The target was a DUF29 domain-containing protein from Cyanophyceae.

Target sequence: MAKLTHNTPQTLYDSDYHHWLEITIKQLKCQDFSALDLKNLIEELESVGRSDLRTVNSLLKQIIIHRLKLEHLPDIEPRKYWHKEINNFQEQLEDLLTTLLKNKIDLDTIYNRAKRDILDDYNLELPSDCPYSLNELLKF

Starting minibinder sequence: LIAEILEFYGGDDIEDIFELFEDVMDEYGLEDPDELEDYLHDEFVEYFMENYHHDDHHYNDRFRRLMHQFQRQLRYIMRQFRRYLAQ

A model of the two together, with the target as the first chain:
């Protein structure tokens, strides 16, 4: 007799995610942990948590790019718009950041990504280390 | 690509998005889906800057709403993409 594979929470995660959510929520509400798909639940929670840090990193990257352009490229029209974009992104960061997220920021990595992007378009001499503190990037 | 993610309704177009994801991963040497998600968040911010005026009274509110929409849809698409890659 061939061994039949039953639908498990792990299989349902892959085949019918919305149904997996409904079952997982029900199991948690009933405190039925024995059938809980712990591996996929942890992965989902980590994915949601990583989204905030990714947003923070991308906003900081753009703020760094804008400041490097303002300091190294003389252009009045983009300068005004770049200041406004910096302010807008700083407001978004103020809403998102907690002490925990601030501690996870790797500013050197973000700066190196920003530097690479600028150097793709411009022939500039830029510092090897980030010339800005995190407080400078967040404050105004 | 960001527009396709934002406009995604499910169904037939998800495979078109997978092709774009694979093209991006090949072009930029992205080794795994986590690197792809990092790249796509960077691209979202650039997309927003290109498509919305910073003088808009609702600029920050639009960013917040659109980022949440992007992240919700991206999580679903990335879940399906990881399954697709595992085949």
């Amino acid at each position: 007799m061939a061994k039949l594979t039953h639908n498990t929470p792990q299989t349902l995660y892959d085949s019918d995610y919305h149904h997996w959510l409904e079952i997982t929520i029900k199991q948690l509400k009933c405190q039925d942990f024995s059938a809980l798909d712990l591996k996929n639940l942890i992965e989902e929670l980590e994915s949601v948590g990583r989204s905030d840090l990714r947003t923070v990193n991308s906003l900081l990257k753009q703020i760094i790019i804008h400041r490097l352009k303002l300091e190294h490229l003389p252009d009045i029209e983009p300068r005004k718009y770049w200041h406004k974009e910096i302010n807008n992104f700083q407001e978004q960061l103020e809403d998102l950041l907690t002490t925990l997220l601030k501690n996870k920021i790797d500013l050197d990595t973000i700066y190196n990504r920003a530097k690479r992007d600028i150097l793709d378009d411009y022939n500039l001499e830029l510092p090897s280390d980030c010339p800005y503190s995190l407080n400078e990037l967040l404050k105004f | 690509l960001i527009a396709e993610i934002l406009e995604f309704y499910g169904g037939d177009d998800i495979e078109d998005i997978f092709e774009l994801f694979e093209d991006v991963m090949d072009e930029y040497g992205l080794e795994d889906p986590d690197e792809l998600e990092d790249y796509l968040h960077d691209e979202f911010v650039e997309y927003f800057m290109e498509n919305y005026h910073h003088d808009d009274h609702h600029y920050n509110d639009r960013f917040r709403r659109l980022m949440h929409q992007f992240q919700r849809q991206l999580r679903y698409i990335m879940r399906q993409f990881r399954r697709y890659l595992a085949q």

All structures and binding effects described here were computed rather than measured, and may be mistaken.

The first mutant carried F63W, in binder helix 4, where the phenylalanine had packed against target L59 and Q92. Its predicted affinity showed no real departure from that of the starting design, which remained the incumbent. Tryptophan kept those contacts and also reached target T55, although binder N60 lost its backbone hydrogen bond to target Q92. The site seemed to accommodate a larger aromatic ring without rewarding it.

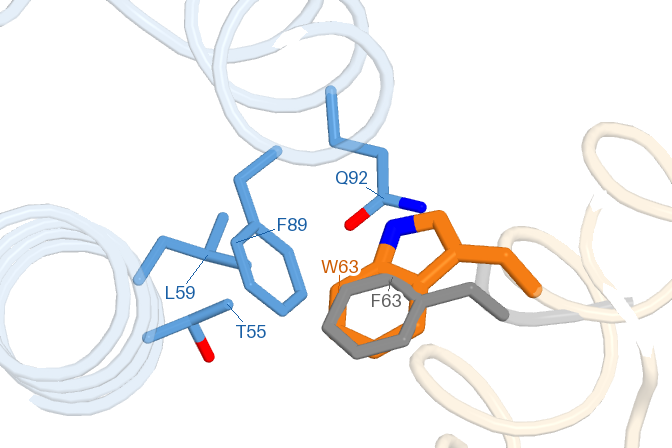
F63W beside target T55, L59, F89 and Q92, with the old side chain in gray, the new one in orange and target residues in blue. Throughout, dashed lines are the polar contacts of just the one model drawn; some don't hold up in repeat predictions, and the text doesn't count them.

The next mutant combined E46S+F63W+R75H+R83V. Binder E46, in helix 3, had lain near the like-charged target D117. In helix 4, F63 had contacted target L59 and Q92, R75 had rested on target V48, and R83 had grazed target D14. Were this set adopted, the target was predicted to be held more weakly, so it was dropped. S46 only brushed target Q62, W63 hydrogen-bonded to target Q92, H75 bonded to target Y13 and S47, and V83 had no stable partner. Binder N60 lost its hydrogen bonds to target E91 and Q92. Since F63W alone had been neutral, the cost probably involved the other mutations.

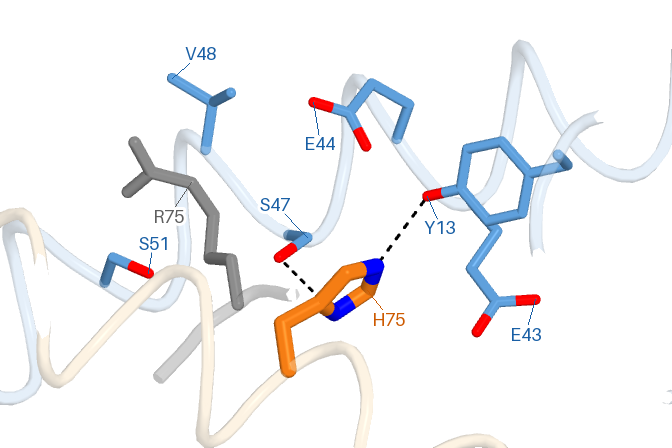
R75H with target Y13, E44, S47, V48 and S51.

R64K altered a helix 4 arginine that had scarcely reached target Q92. With it introduced, the prediction was for essentially steady binding, and the incumbent was kept. Lysine packed against target Q92 and D95 and formed a salt bridge with the latter, while binder N60 lost its backbone bond to target Q92. The gain and the loss may have offset each other.

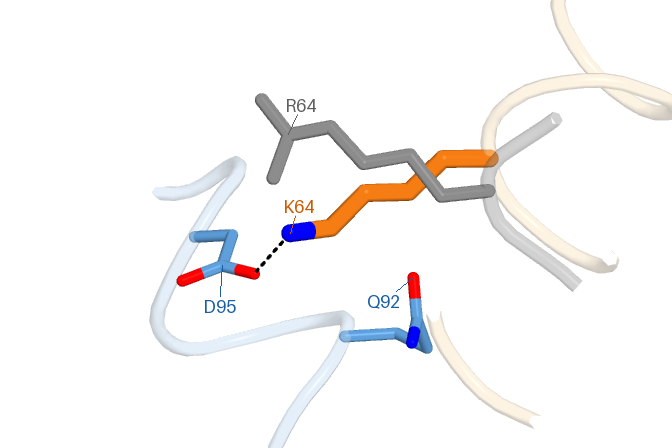
R64K with target Q92 and D95.

R79E reversed the charge of a helix 4 residue that had lain against target Y13. Judged against the incumbent, this mutant's modelled hold was far looser, and it was discarded. Glutamate found no lasting contact and the binder shifted, losing interactions as distant as the salt bridge from binder D34 to target R54. Arginine can lie along an aromatic ring and complement acids such as target D14 and E44, so a carboxylate was probably ill suited to this patch.

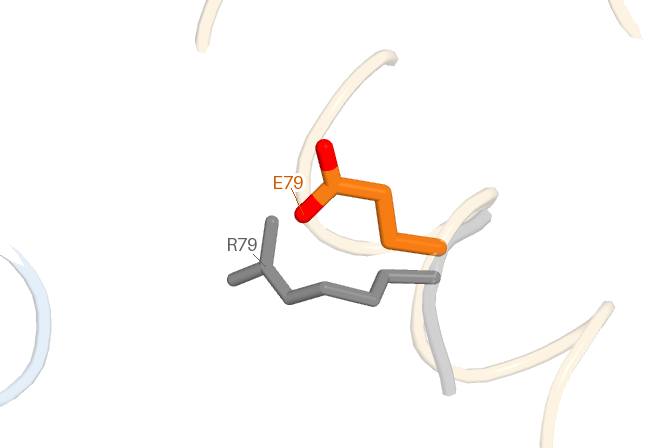
R79E, with the old binder superimposed on the new pose and no target residue near enough to draw.

F63I placed an aliphatic side chain where the binder's ring had met target L59 and Q92. The mutation was estimated to diminish binding greatly and was not kept. Isoleucine contacted only target Q92, while binder M49 moved from target Q62 toward L59 and Q92. A short, β-branched side chain probably filled this space poorly, and such residues are also less favorable in helices.

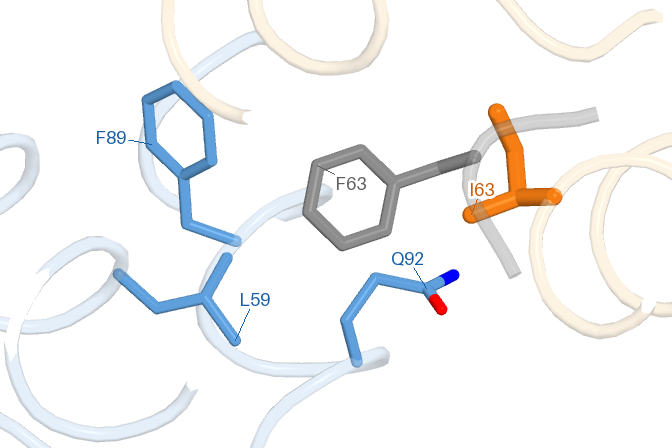
F63I with target L59, F89 and Q92.

D34K changed a helix 3 aspartate that had formed a salt bridge with target R54. The predicted outcome was no appreciable change in affinity, and the incumbent stood. Lysine sat near the like-charged target R50 but made a backbone hydrogen bond with target R54. The original bridge appeared dispensable, perhaps because binder E37 and D38 still paired with the same arginine.

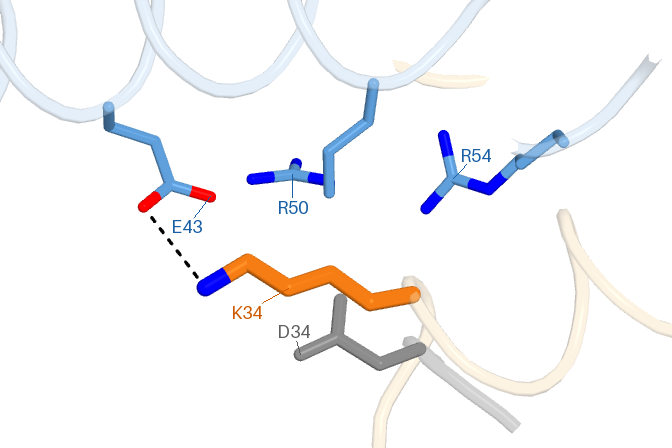
D34K with target E43, R50 and R54.

In D34E+H54D+N60V+F63L, binder D34 had paired with target R54, and binder H54, in the loop between helices 3 and 4, had lain against target Y81, K84 and E85. In helix 4, N60 had hydrogen-bonded to target E91 and Q92, and F63 had contacted target L59 and Q92. Computed affinity was level with the incumbent's, and the set was not adopted. E34 and D54 made only glancing contacts, V60 packed against target N88 and E91, and L63 met target F89 and Q92. New packing may have compensated for lost polar bonds, and leucine at binder position 63 was tolerated, at least in this combination.

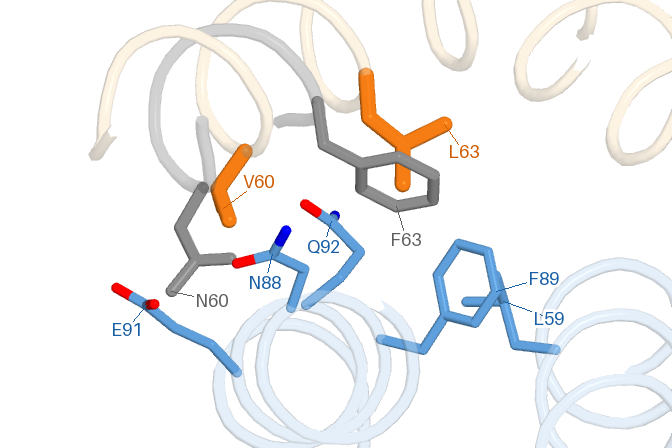
N60V and F63L with target L59, N88, F89, E91 and Q92.

D38E+D42M+F63W+Q71N spanned both interface helices. In helix 3, binder D38 had paired with target R54, and D42 had hydrogen-bonded to target S58 and paired with K61. In helix 4, F63 had met target L59 and Q92, and Q71 had bonded to target S51 and T55. The target was expected to be held much more weakly if these were adopted, and they were not. E38 turned to target R113, M42 lost the salt bridge and side-chain hydrogen bond, W63 added a bond to target Q92, and N71 kept only target T55. Removing the acid beside target K61 was a plausible cause, though it was not tested alone.

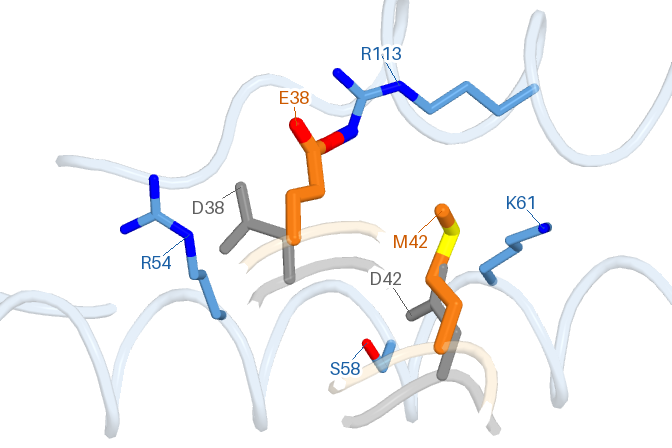
D42M and D38E with target R54, S58, K61 and R113.

V45F+H54L+D55Y+M67Q followed. Binder V45, in helix 3, had nestled among target S58, L59, Q62 and F89. In the binder loop, H54 had contacted target Y81, K84 and E85, and D55 had paired with target K84; M67, in helix 4, had rested on target T55. Introducing the set gave much looser predicted binding, and it was rejected. F45 lost target F89, neither loop residue kept a stable contact, and Q67 merely skimmed target T55. Crowding at the valine's site and release of the loop could both have contributed.

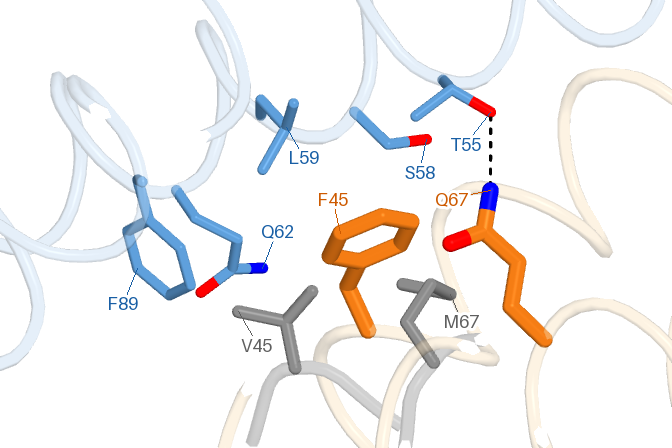
V45F and M67Q with target T55, S58, L59, Q62 and F89.

In D34T+H41N+F63L+R83N, binder D34 and H41, both in helix 3, had engaged target R54, while F63 had met target L59 and Q92, and R83 had grazed target D14. Relative to the incumbent, the computed hold was far looser, so nothing was retained. T34 and N83 had no lasting partners, N41 still lay against target R54, and L63 touched only target T55. Binder V45 also lost target F89, and binder D55 its bridge to target K84. Position 34 and F63L had both been varied earlier without penalty, so the contacts did not single out a cause.

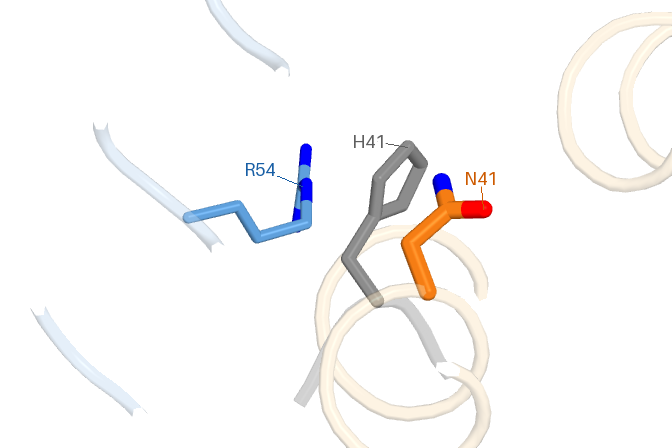
H41N with target R54, the old binder being superimposed on the new pose.

H54P replaced the binder's loop histidine, which had packed against target Y81, K84 and E85. The mutation was estimated to boost binding, and this mutant became the incumbent. Proline preserved that packing and gained a backbone hydrogen bond with target N88, while neighboring binder H53 came to rest on target Y81. Because proline restricts backbone rotation, it may have held the loop in a shape that fitted this surface.

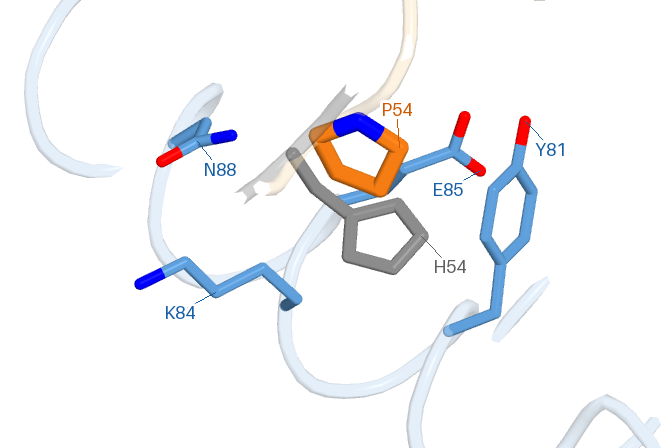
H54P with target Y81, K84, E85 and N88.

Q71S, made on the new incumbent, shortened a helix 4 glutamine that had hydrogen-bonded to target T55 and the backbone of target S51. Affinity was predicted to be about unchanged, and Q71 was kept. Serine hardly reached either residue. The glutamine's bonds therefore seemed to add little, as can happen when water offers equally good partners.

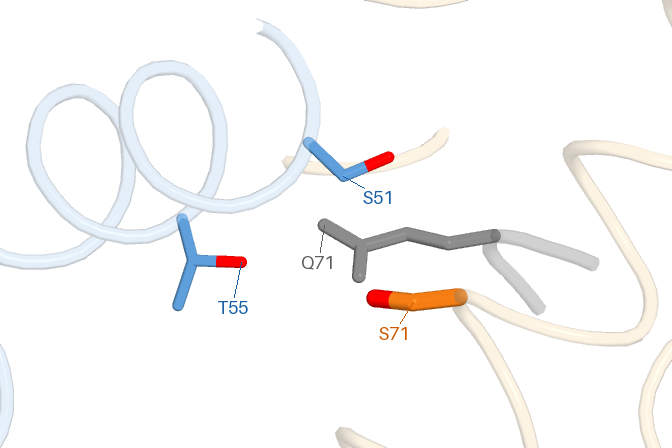
Q71S with target S51 and T55.

E37Q+D42W+P54E+R83Y came next. In the incumbent, binder E37 (helix 3) had paired with target R54, D42 had bonded to target S58, K61 and R113, P54 had contacted target Y81, K84, E85 and N88, and R83 had paired with target D14. Predicted affinity declined steeply from the incumbent's, and the set was dropped. Q37, W42 and Y83 offered packing in place of salt bridges, and E54 sat near the like-charged target E85. Lost charge pairing and loss of the proline were both likely costs, but could not be separated.

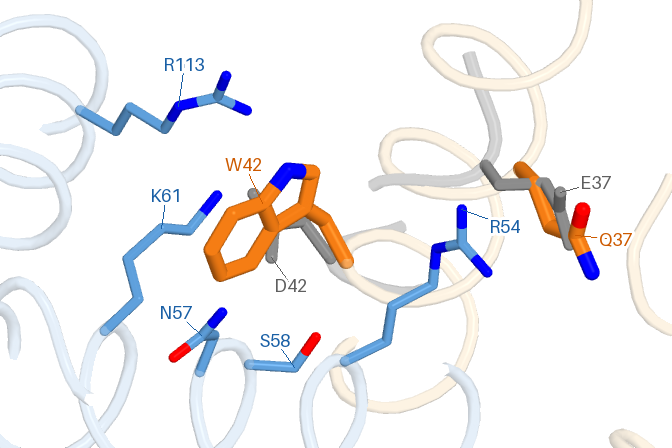
D42W and E37Q with target R54, N57, S58, K61 and R113.

In E37R+Y39V+R64E+M67F, binder E37 had paired with target R54, and its helix 3 neighbor Y39 had made no stable target contact. In helix 4, R64 now paired with target D95, and M67 lay on target T55. Adopting these mutations was predicted to leave the target held far more weakly, so the incumbent stayed. The complex could not be modelled reliably, leaving the new contacts unknown. Both charge reversals would have confronted a former partner with its own charge, a possible explanation.

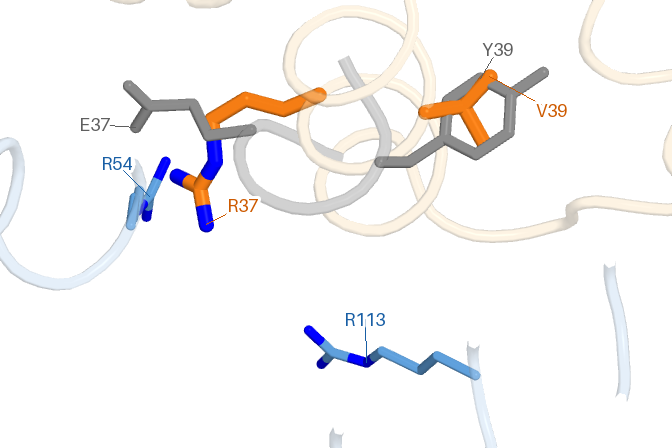
E37R and Y39V with target R54 and R113.

H41T+M49E+P54S+F63A was then examined. Binder H41 had lain against target R54, and M49, in helix 3, against target Q62, H66, E85 and F89. P54 had contacted target Y81, K84, E85 and N88, and F63 target L59 and Q92. With the set introduced, predicted binding was much looser, and it was discarded. T41 still met target R54, but E49 brought its charge near target E85, S54 only skimmed target K84 and N88, and A63 made no stable contact. Stripping hydrophobic bulk from around target L59 and F89 probably contributed.

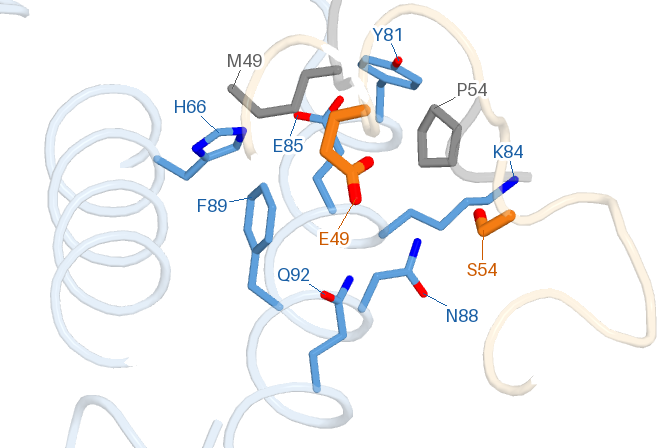
M49E and P54S with target H66, Y81, K84, E85, N88, F89 and Q92.

In E37I+V45D+E46K+Y59L, binder E37 had paired with target R54, V45 had packed against target L59, Q62 and F89, and E46 had lain near target D117. Binder Y59, in helix 4, had rested on target N88. The mutant's modelled hold was far looser than the incumbent's, and it was rejected. I37 kept only packing with target R54, K46 paired with target D120, and the new leucine met target E85 and F89. D45 turned toward target S58 and K61, while binder D42 lost its bonds to target S58. The new salt bridges apparently could not make up for the losses, including the valine's nonpolar packing.

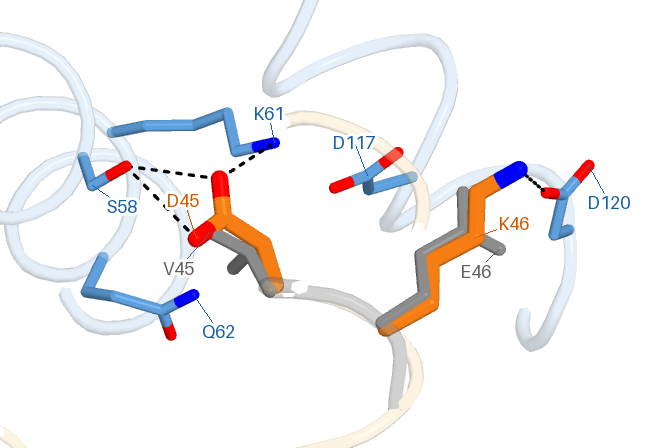
V45D and E46K with target S58, K61, Q62, D117 and D120, the old binder being superimposed on the new pose.

In Y9Q+H41T+N60Q+R83L, binder Y9 had been a loop residue without stable target contact, and H41 had lain against target R54. N60 had packed against target N88 and hydrogen-bonded to target E91 and Q92, and R83 had paired with target D14. The set was estimated to strengthen binding and was carried forward. Q9 still had no target partner, T41 kept target R54, and L83 packed against target D14. Q60 hydrogen-bonded to both the side chains and the backbone at target N88 and Q92, and binder M67 additionally reached target L96. Glutamine's longer reach may have helped, but no mutant isolated it.

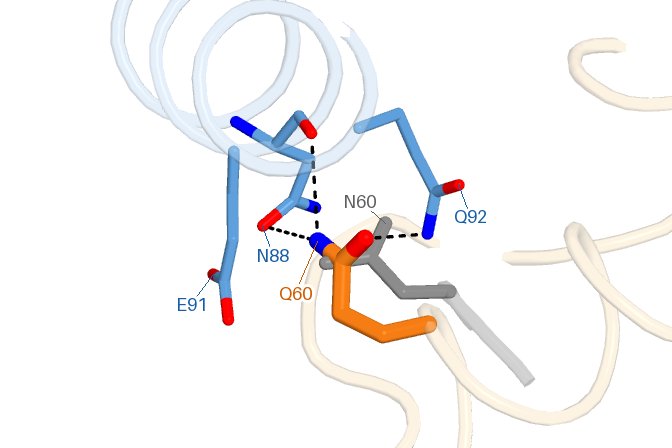
N60Q with target N88, E91 and Q92.

The best design overall was thus Y9Q+H41T+H54P+N60Q+R83L, which had a confidently modelled interface and was predicted to bind better than the starting design.

Final sequence: LIAEILEFQGGDDIEDIFELFEDVMDEYGLEDPDELEDYLTDEFVEYFMENYHPDDHHYQDRFRRLMHQFQRQLRYIMRQFRLYLAQ

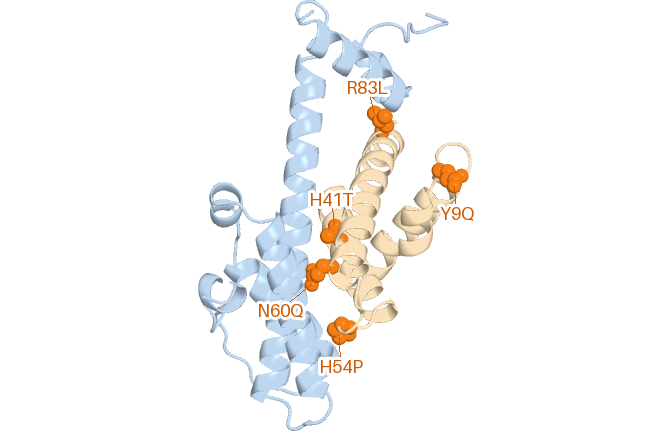
The whole final complex, with the target in pale blue, the binder in pale orange and side chains that differ from the start as orange spheres.

The predictions favored a nonpolar center against target L59 and F89, supplied by a compact valine at binder position 45, methionine at 49 and an aromatic ring at 63, where leucine was tolerated in one combination. Around it, they favored binder acids at 37, 38 and 42 facing target R54, K61 and R113, and at 55 facing target K84, with a basic residue at 64 facing target D95. Single mutations gave the clearest support for arginine at binder position 79, against target Y13, and proline at 54, against target Y81, K84 and E85. Glutamine at 60, bonding to target N88 and Q92, was favored as part of a set, while positions 34 and 71 were permissive.

The predictions disfavored an acid at binder position 79 and isoleucine at 63. On the weaker evidence of combined mutants, they also disfavored bulk or charge at 45, an acid at 49, alanine at 63, and loss of the acids at 37 and 42.